# Fitting an antibody to a ribosome-associated protein from Allisonella

The surface this antibody Fv covers has two parts: a helical stretch of mostly small or uncharged residues, and neighbouring loops rich in lysine and arginine. It belongs to a ribosome-associated protein from Allisonella, and the sequence here may be just one domain.

Target sequence: MKQWTIRGEYIQLDQLLKKYDVISSGGQIGSYLAENEVTLNGTPVHEKRKKIRPGDTLRLSGEDIQILGED

Starting antibody: VH: QVKLQQSGAEFVKAGASVKLSCKTSGYNVLDLFVHWVKQSPGQGLEWIGEIDMENGKTNYNQKFKGKATLTVDKSSSTAYMHLNSLTSEDSAVYYCTSLDTATPSWGQGTTVTVSS VL: DIELTQSPLSLPVSLGDQASISCTSSQSLEEDDDGNDLHWYLQKPGQSPKLLIYTVSYRASGVPDRFSGSGSGTDFTLKISRVEAADLGIYFCSQDLDYRVTFGGGTKLEIK

Predicted complex (target, then binder):
Amino acid sequence: MKQWTIRGEYIQLDQLLKKYDVISSGGQIGSYLAENEVTLNGTPVHEKRKKIRPGDTLRLSGEDIQILGED
Amino acid sequence: QVKLQQSGAEFVKAGASVKLSCKTSGYNVLDLFVHWVKQSPGQGLEWIGEIDMENGKTNYNQKFKGKATLTVDKSSSTAYMHLNSLTSEDSAVYYCTSLDTATPSWGQGTTVTVSS
Amino acid sequence: DIELTQSPLSLPVSLGDQASISCTSSQSLEEDDDGNDLHWYLQKPGQSPKLLIYTVSYRASGVPDRFSGSGSGTDFTLKISRVEAADLGIYFCSQDLDYRVTFGGGTKLEIK
């Protein structure tokens, strides 16, 4: 399972996807969510700024990603 | 599915203040930003600002700084907008909405009528 | 802030006509190469605005395919291929680049 790390309590979905180069700009989040299935802990995500926290499992177009906190 | 229920119409005198409410319900509503939008008679839509339902952080349209104050009661999942020093220019329908989602929800609107 | 200018302000049509509405932004919505966070809403009389098109060209759930959006940069267009009575109302474009929302001034689609 791929692992991504975040600082602090949470990161917004659009910021996370920019951080890991899934999208190159915030303006792409809308088209990304329209064209790709995204779930958080098994629940579909519709919010551009959905808060993603350590311990969450994010699924992007069939690939599961474990979200970890930085020490 | 998120639902937004707004408070009833307000009929107030110029110079007074009013506090409008927007109750959110549904899954994970504290992850929402609630936006407020003004629609004056015969005019378009003006964005007033937004508030993070979880932490109360706000972002305002500069035009509405000093006029509008956004707050949230996290325990009741309710957003509020306080409008001060009302004039006839503040007579409008005010909407709350979840603009940041791929399926935004809009409240039904609250009509504020300011009399002189 | 980014200003959105809609044209025309009023669009009288006959049922069955094609309609075209323009939205022009005061600066490019593509500052990061690919972002075009431009949306279209319809407000029918007595109702709240409803999303029609998001991110330039994606139809919201339940929106008929006679509605289409296009454009990039500063110039965006909403087209209705065959206007029906249910399409009458006021159309707004909006943008939310950097989480600061602005709306166009509106275009009233009405019967000739």

Nothing here is measured in a laboratory: both the structures and the verdicts on each mutation come from computation.

Antibody residues carry the label VH or VL and are numbered sequentially along each chain. Unlabelled residues belong to the target. Each candidate is built on, and compared with, the best design so far, called the template.

## Candidate 1

Is VH A102V, in CDR-H3, tolerated without loss of predicted affinity?

Result: Yes, and predicted affinity even improves. VH Ala102 makes a backbone-to-backbone hydrogen bond with His46. Valine retains it and also packs against Leu33 on the target's helix. The larger hydrophobic side chain probably helps by reaching a nonpolar neighbour, although contacts also shift elsewhere: VL Tyr99 gains a hydrogen bond to Gln12, and VL Asp37 loses its salt bridge to Lys48. This candidate becomes the template.

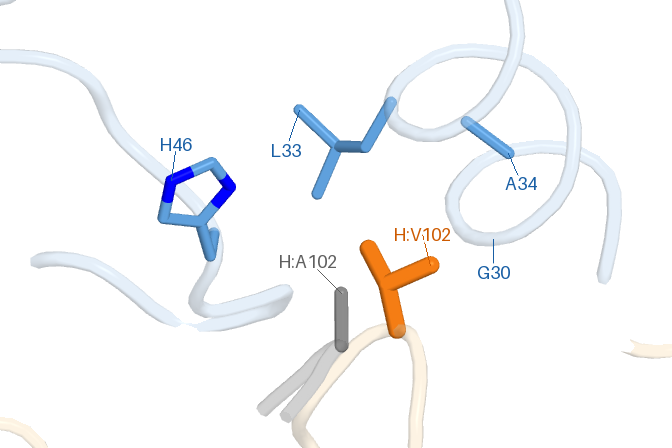
VH A102V is shown near Gly30, Leu33, Ala34 and His46, with the old side chain gray, the new one orange and target residues blue. Each close-up shows one of several predicted models, with close polar atoms joined by dashes; the discussion ignores those that don't recur across predictions.

## Candidate 2

What is the call on VL G35L in CDR-L1 with VL T55I and Y58D in CDR-L2: keep, cut or indifferent?

Result: Cut; predicted binding worsens. VL Leu35, like the glycine before it, only grazes the target. VL Ile55 packs against Gly27 but cannot supply the threonine's hydrogen bond to that backbone. VL Asp58 gives up the tyrosine's packing on Ser31 and brings a negative charge near Glu35. Repulsion is a plausible cost, but the three mutations are not separated.

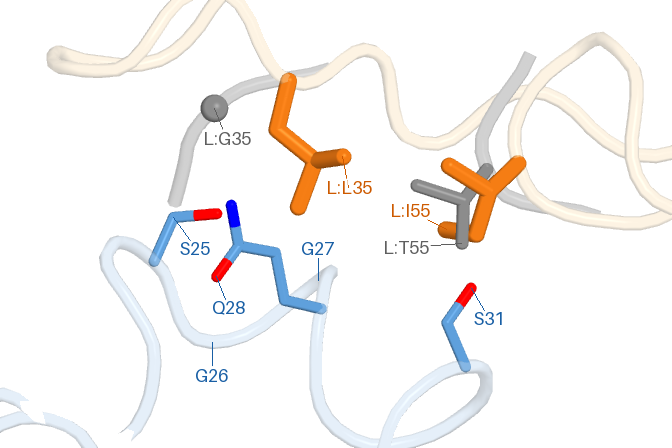
VL G35L and T55I are shown with Ser25, Gly26, Gly27, Gln28 and Ser31.

## Candidate 3

VL D33E, in CDR-L1: keep or toss, as far as predicted binding goes?

Result: Either; predicted binding is essentially unaffected, and the template stays. VL Asp33 forms a salt bridge with Lys18 and a backbone hydrogen bond with Gly26, whereas the longer glutamate finds no lasting contact. The contacts do not explain why this costs so little. Perhaps these interactions are worth less than they appear.

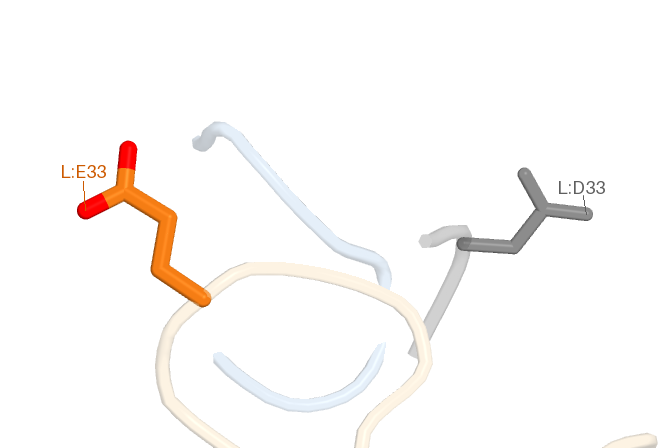
VL D33E is shown with the old binder laid onto the new pose and no target residue close enough to draw.

## Candidate 4

Can the antibody take VH D31G in CDR-H1, VH K57P in CDR-H2 and VL D33N in CDR-L1 without losing predicted affinity?

Result: No, predicted affinity falls. VH Asp31 packs against Glu47 and Lys50 and forms a salt bridge with the lysine. Glycine loses all of this, though it also relieves the like-charge approach to Glu47. VH position 57 has no stable contact before or after, and VL Asn33 loses the aspartate's contacts. Since candidate 3 sheds those same VL contacts harmlessly, suspicion falls on the lost Lys50 bridge or on the proline's effect on its loop.

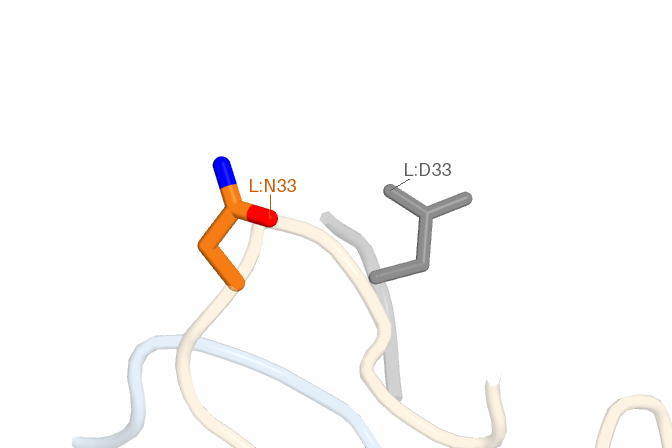
VL D33N is shown with the old binder overlaid on the new pose, with no target residue near enough to appear.

## Candidate 5

Keep, cut or indifferent: VH L30I in CDR-H1 with VH T101P and V102A in CDR-H3?

Result: Cut; modelled binding weakens. VH position 30 makes no lasting contact in either form, and VH position 101 only brushes the target. VH Ala102 rests against His46 and Glu47, losing the valine's Leu33 packing and its backbone bond to His46. VH Asp100 also loses its backbone bond to Lys48. Undoing the valine probably contributes, and the rigid proline may distort the loop as well.

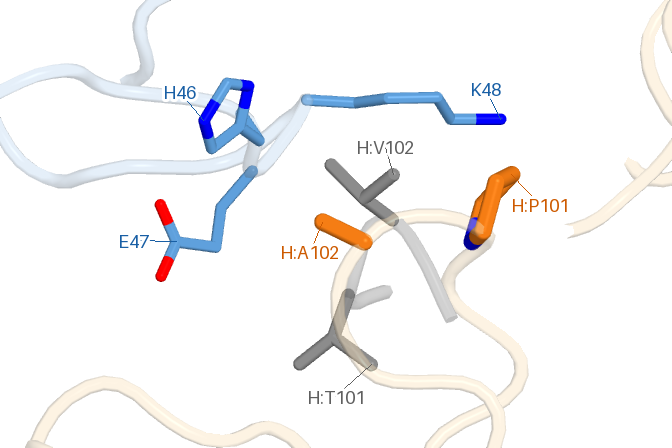
VH V102A and T101P are shown beside His46, Glu47 and Lys48, with the old binder laid onto the new pose.

## Candidate 6

VH F33L in CDR-H1, VH E50R at the start of CDR-H2 and VL Y99P in CDR-L3: keep or toss?

Result: Toss; predicted binding is far worse. All three original residues meet Arg49. VH Leu33 scarcely reaches it, VH Arg50 turns a salt bridge into a meeting of positive charges, and VL Pro99 loses both the packing on Arg49 and the hydrogen bonds to Gln12 and Asp14. New salt bridges from VL Asp37 and VL Asp96 do not make up for this. Dismantling the surroundings of Arg49 is the likely cause, with each mutation's share unknown.

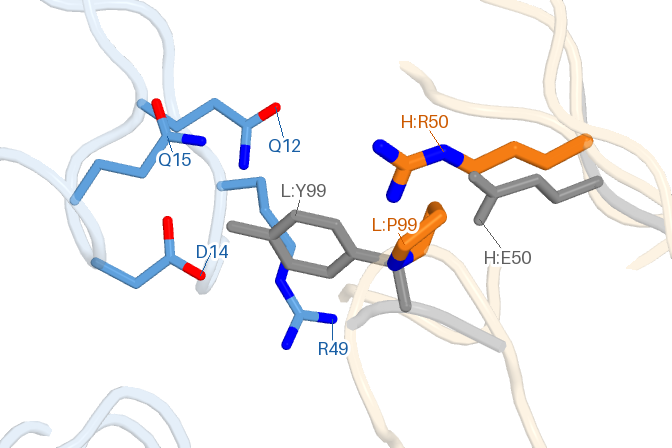
VL Y99P and VH E50R are shown with Gln12, Asp14, Gln15 and Arg49.

## Candidate 7

Are VH D100S in CDR-H3, VL G35S in CDR-L1 and VL Y99F in CDR-L3 tolerated together?

Result: No, computed affinity is lost. VH Ser100 keeps the backbone bond to Lys48 but offers Arg49 a neutral hydrogen bond in place of a salt bridge. VL Phe99 still packs on Arg49, yet without a hydroxyl it cannot bond to Gln12 or Asp14. VL Ser35 gains a hydrogen bond to Ser31. The missing charge beside Arg49 is a reasonable suspect, though it is not tested alone here.

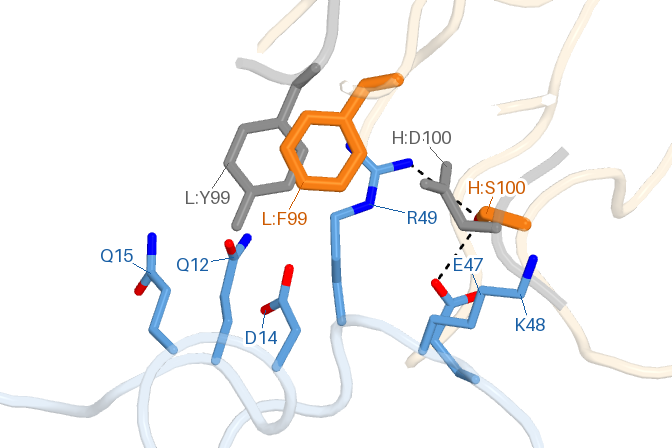
VH D100S and VL Y99F are shown with Gln12, Asp14, Gln15, Glu47, Lys48 and Arg49.

## Candidate 8

What is the call on VH F33E, in CDR-H1?

Result: Cut; predicted binding drops sharply. An acid near an arginine sounds attractive, but VH Glu33 makes only glancing contact with Arg49 and Gln12 and forms no salt bridge. The phenylalanine packs against Arg49, and an aromatic face suits arginine's flat, charged end. Losing that ring probably explains the drop, and may contribute in candidate 6 too.

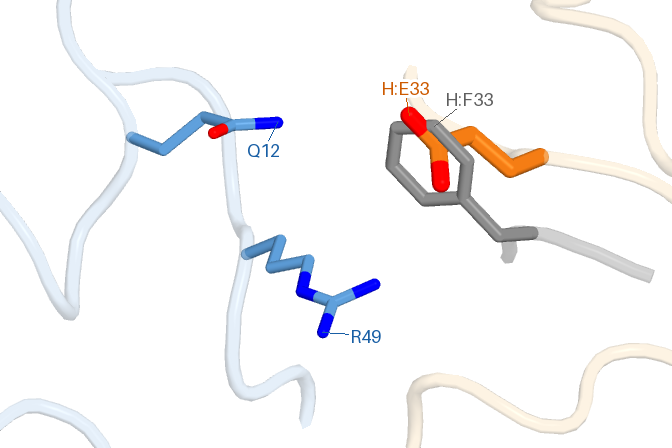
VH F33E is shown next to Gln12 and Arg49.

## Candidate 9

VH D100G, in CDR-H3: keep or toss?

Result: Toss; expected binding worsens. Glycine preserves the backbone bond to Lys48 but has no side chain to pair with Arg49. Nearby, VH Val102 also loses its packing on Leu33. This single mutation shows that the prediction depends on the aspartate, probably for both its charge and its influence on how the loop sits.

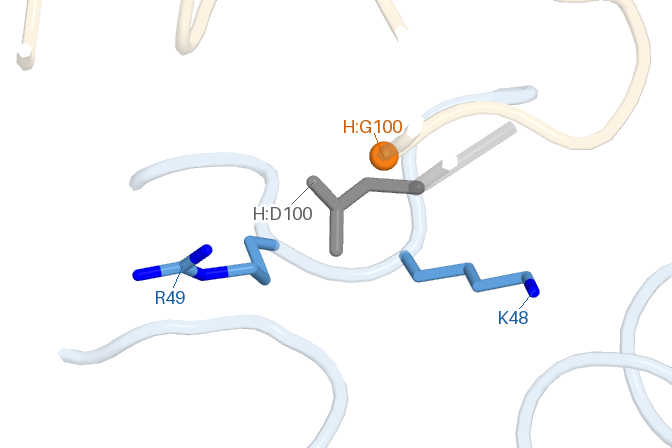
VH D100G is shown beside Lys48 and Arg49.

## Candidate 10

Is VL D37L, in CDR-L1, tolerated without loss of predicted affinity?

Result: Yes, with predicted affinity about unchanged. In the template, VL Asp37 only skims Gly26 and Gly27, so there is little to lose. Leucine packs against Gly27, apparently too modest a gain to matter. The template keeps its aspartate.

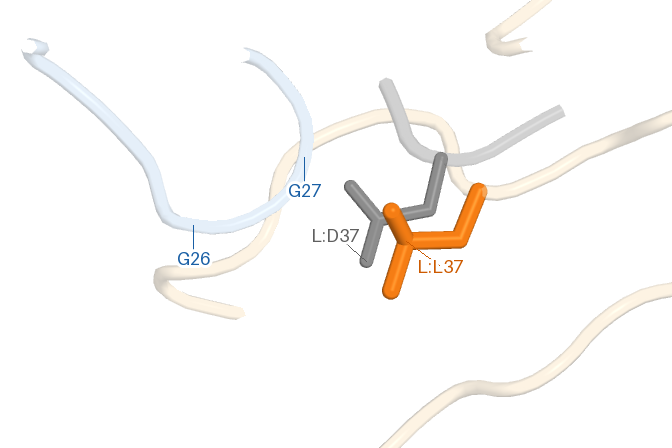
VL D37L is shown near Gly26 and Gly27.

## Candidate 11

Keep, cut or indifferent: VH Y27Q in CDR-H1, VH N55L in CDR-H2 and VH D100E in CDR-H3?

Result: Cut; predicted binding declines. VH Gln27 loses the tyrosine's packing on Thr43, while VH Leu55 packs against Tyr10 and Lys51, which the asparagine hardly reaches. VH Glu100 retains both the Arg49 salt bridge and the Lys48 backbone bond, but VH Val102 loses its backbone bond to His46. The longer acid may displace the loop, or the missing ring may be responsible.

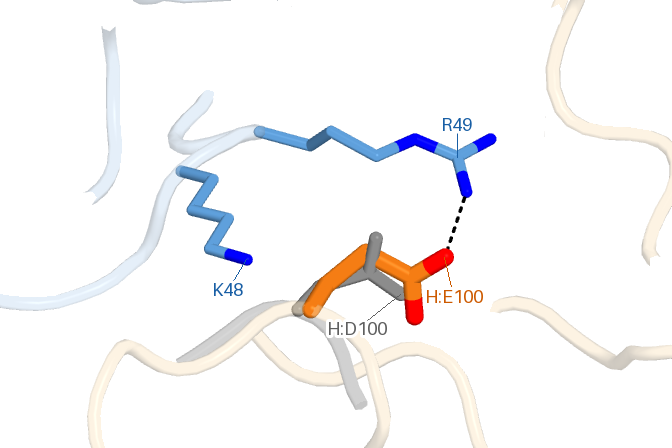
VH D100E is shown with Lys48 and Arg49.

## Candidate 12

VH F33D in CDR-H1, VL D34E in CDR-L1 and VL T55Y in CDR-L2: keep or toss?

Result: Toss; predicted binding is much worse. In the template, VH Phe33 packs on Arg49, VL Asp34 grazes Ser25 and VL Thr55 bonds to the Gly27 backbone. The candidate yields no reliable pose, so its contacts cannot be read. Another acid replacing the VH ring echoes candidate 8, but the VL mutations may also contribute.

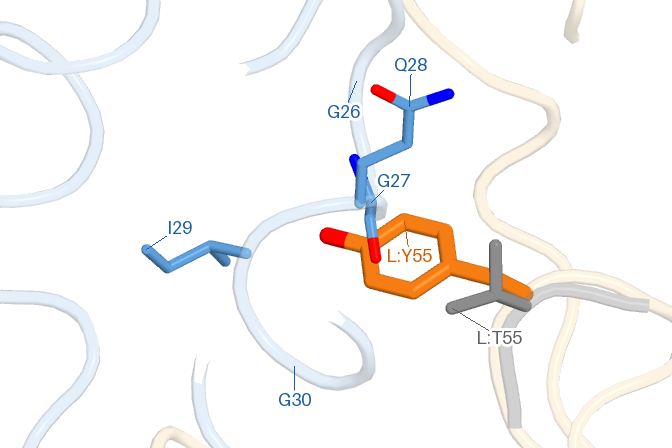
VL T55Y is shown against Gly26, Gly27, Gln28, Ile29 and Gly30, with the variant laid onto the earlier design's pose.

## Candidate 13

Are VL D34N in CDR-L1, VL Y54F in the framework and VL T55R in CDR-L2 tolerated together?

Result: Yes, and modelled affinity rises. VL Asn34 remains at the fringe, near Ser25 and Gly27. VL Phe54 keeps the tyrosine's packing on Ser31 and Ala34 but not on Gly30. VL Arg55 exchanges the bond to the Gly27 backbone for packing on Gln28. Elsewhere, VL Asp33 adds hydrogen bonds to the Gly26 and Gly27 backbone and VH Tyr27 adds one to Thr43, while VL Tyr99 loses its bond to Gln12. The VL loops may sit better against the start of the helix, but no single mutation can claim the gain. All three enter the template.

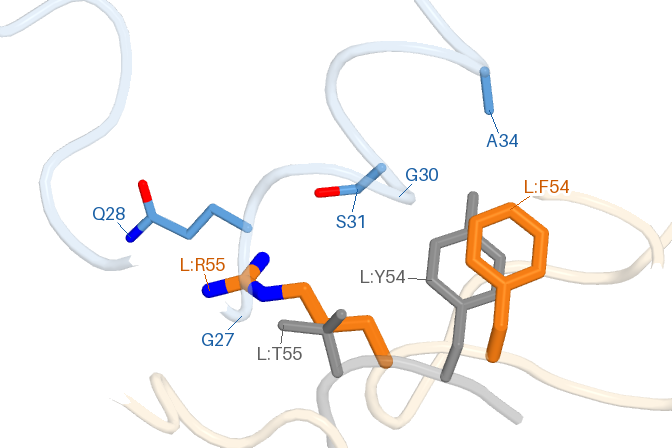
VL Y54F and T55R are shown with Gly27, Gln28, Gly30, Ser31 and Ala34.

## Candidate 14

What is the call on VL Y99Q, in CDR-L3?

Result: Indifferent; predicted binding is flat, and the template stays. VL Tyr99 hydrogen-bonds to Asp14 and packs against Asp14, Lys48 and Arg49. Glutamine merely brushes Gln12 and Arg49, and VH Tyr27 also loses its hold on Thr43. The contacts do not account for the tolerance, but it suggests that this tyrosine is not the main loss in candidates 6 and 7.

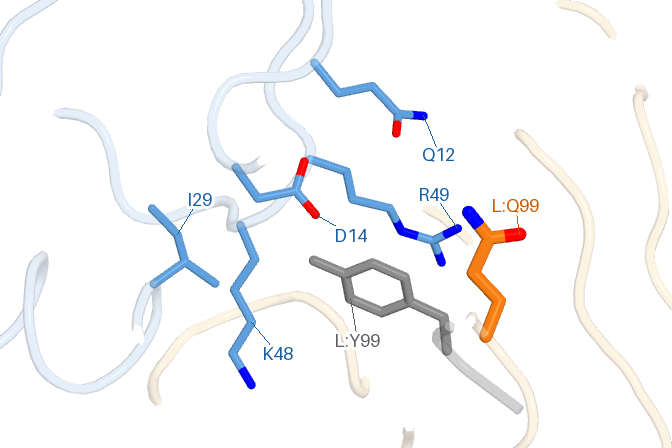
VL Y99Q is shown with Gln12, Asp14, Ile29, Lys48 and Arg49.

## Candidate 15

VL Y58S, in CDR-L2: keep or toss?

Result: Toss; computed binding worsens. VL Tyr58 lies against Ser31 and Glu35 on the helix, whereas serine makes no lasting contact. A new bond from VL Arg55 to the Gly27 backbone does not compensate. The broad ring seems to provide coverage that a short side chain cannot, which also fits the aspartate in candidate 2.

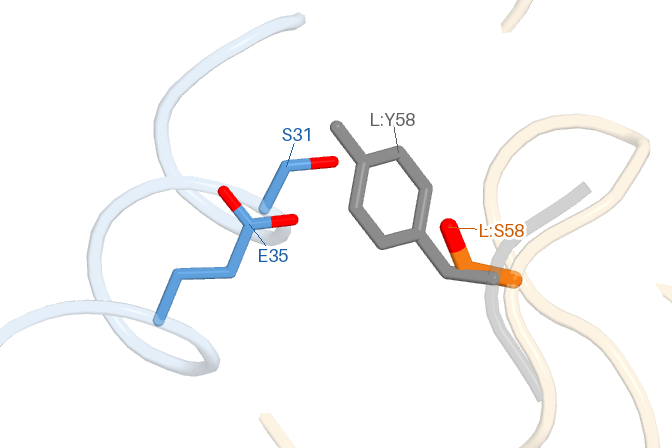
VL Y58S is shown beside Ser31 and Glu35.

## Candidate 16

Is VL Y99E, in CDR-L3, tolerated without loss of predicted affinity?

Result: Yes, predicted affinity stays about level. Glutamate trades the tyrosine's packing and Asp14 hydrogen bond for a salt bridge to Arg49. Because glutamine does equally well without that bridge, the position seems permissive, with no evident reward for charge. The template is unchanged.

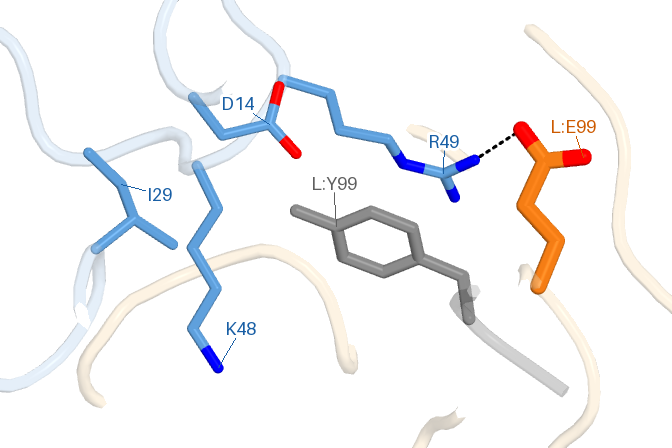
VL Y99E is shown with Asp14, Ile29, Lys48 and Arg49.

## The final design

The best design is candidate 13, carrying VH A102V and VL D34N, Y54F and T55R. It is predicted to bind far better than the starting antibody, with a confidently modelled interface.

Final antibody: VH: QVKLQQSGAEFVKAGASVKLSCKTSGYNVLDLFVHWVKQSPGQGLEWIGEIDMENGKTNYNQKFKGKATLTVDKSSSTAYMHLNSLTSEDSAVYYCTSLDTVTPSWGQGTTVTVSS VL: DIELTQSPLSLPVSLGDQASISCTSSQSLEEDDNGNDLHWYLQKPGQSPKLLIFRVSYRASGVPDRFSGSGSGTDFTLKISRVEAADLGIYFCSQDLDYRVTFGGGTKLEIK

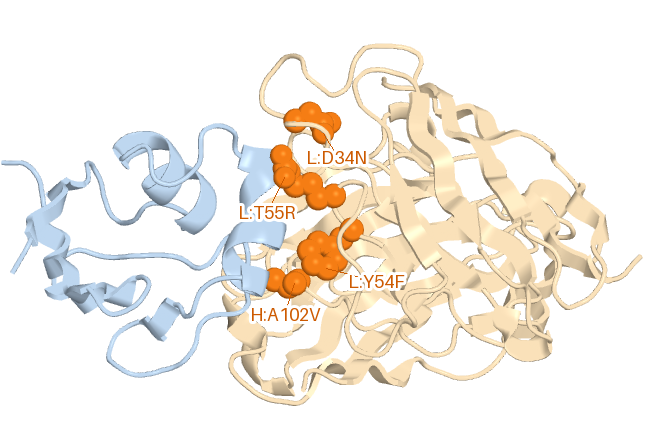
The whole final complex is shown with the target pale blue, the binder pale orange and the side chains that differ from the start as orange spheres.

## What this target wants

The predictions favor an aromatic ring and acidic partners around Arg49: VH Phe33 for packing, with VH Asp100 and VH Glu50 for salt bridges. Single mutations support the first two, while the glutamate is tested only in combination. VH Asp31, Asp52 and Glu54 extend the charge pairing to Lys50, Lys51 and Arg53, though their individual worth is untested.

Along the helix, the predictions favor packing: a small branched hydrophobe at VH 102 against Leu33, and tyrosine at VL 58 against Ser31 and Glu35. VL Asn34, Phe54 and Arg55 are favored as a set. VL positions 33, 37 and 99 accept the single substitutions tried, even where good-looking contacts disappear.

The changes to avoid, by these predictions, are replacing the VH 33 ring, removing the VH 100 acid and shortening VL 58. Placing a positive charge against Arg49, placing a negative one against Glu35, or disturbing the CDR-H3 backbone bonds to His46 and Lys48 also looks risky, although each occurs only alongside other mutations.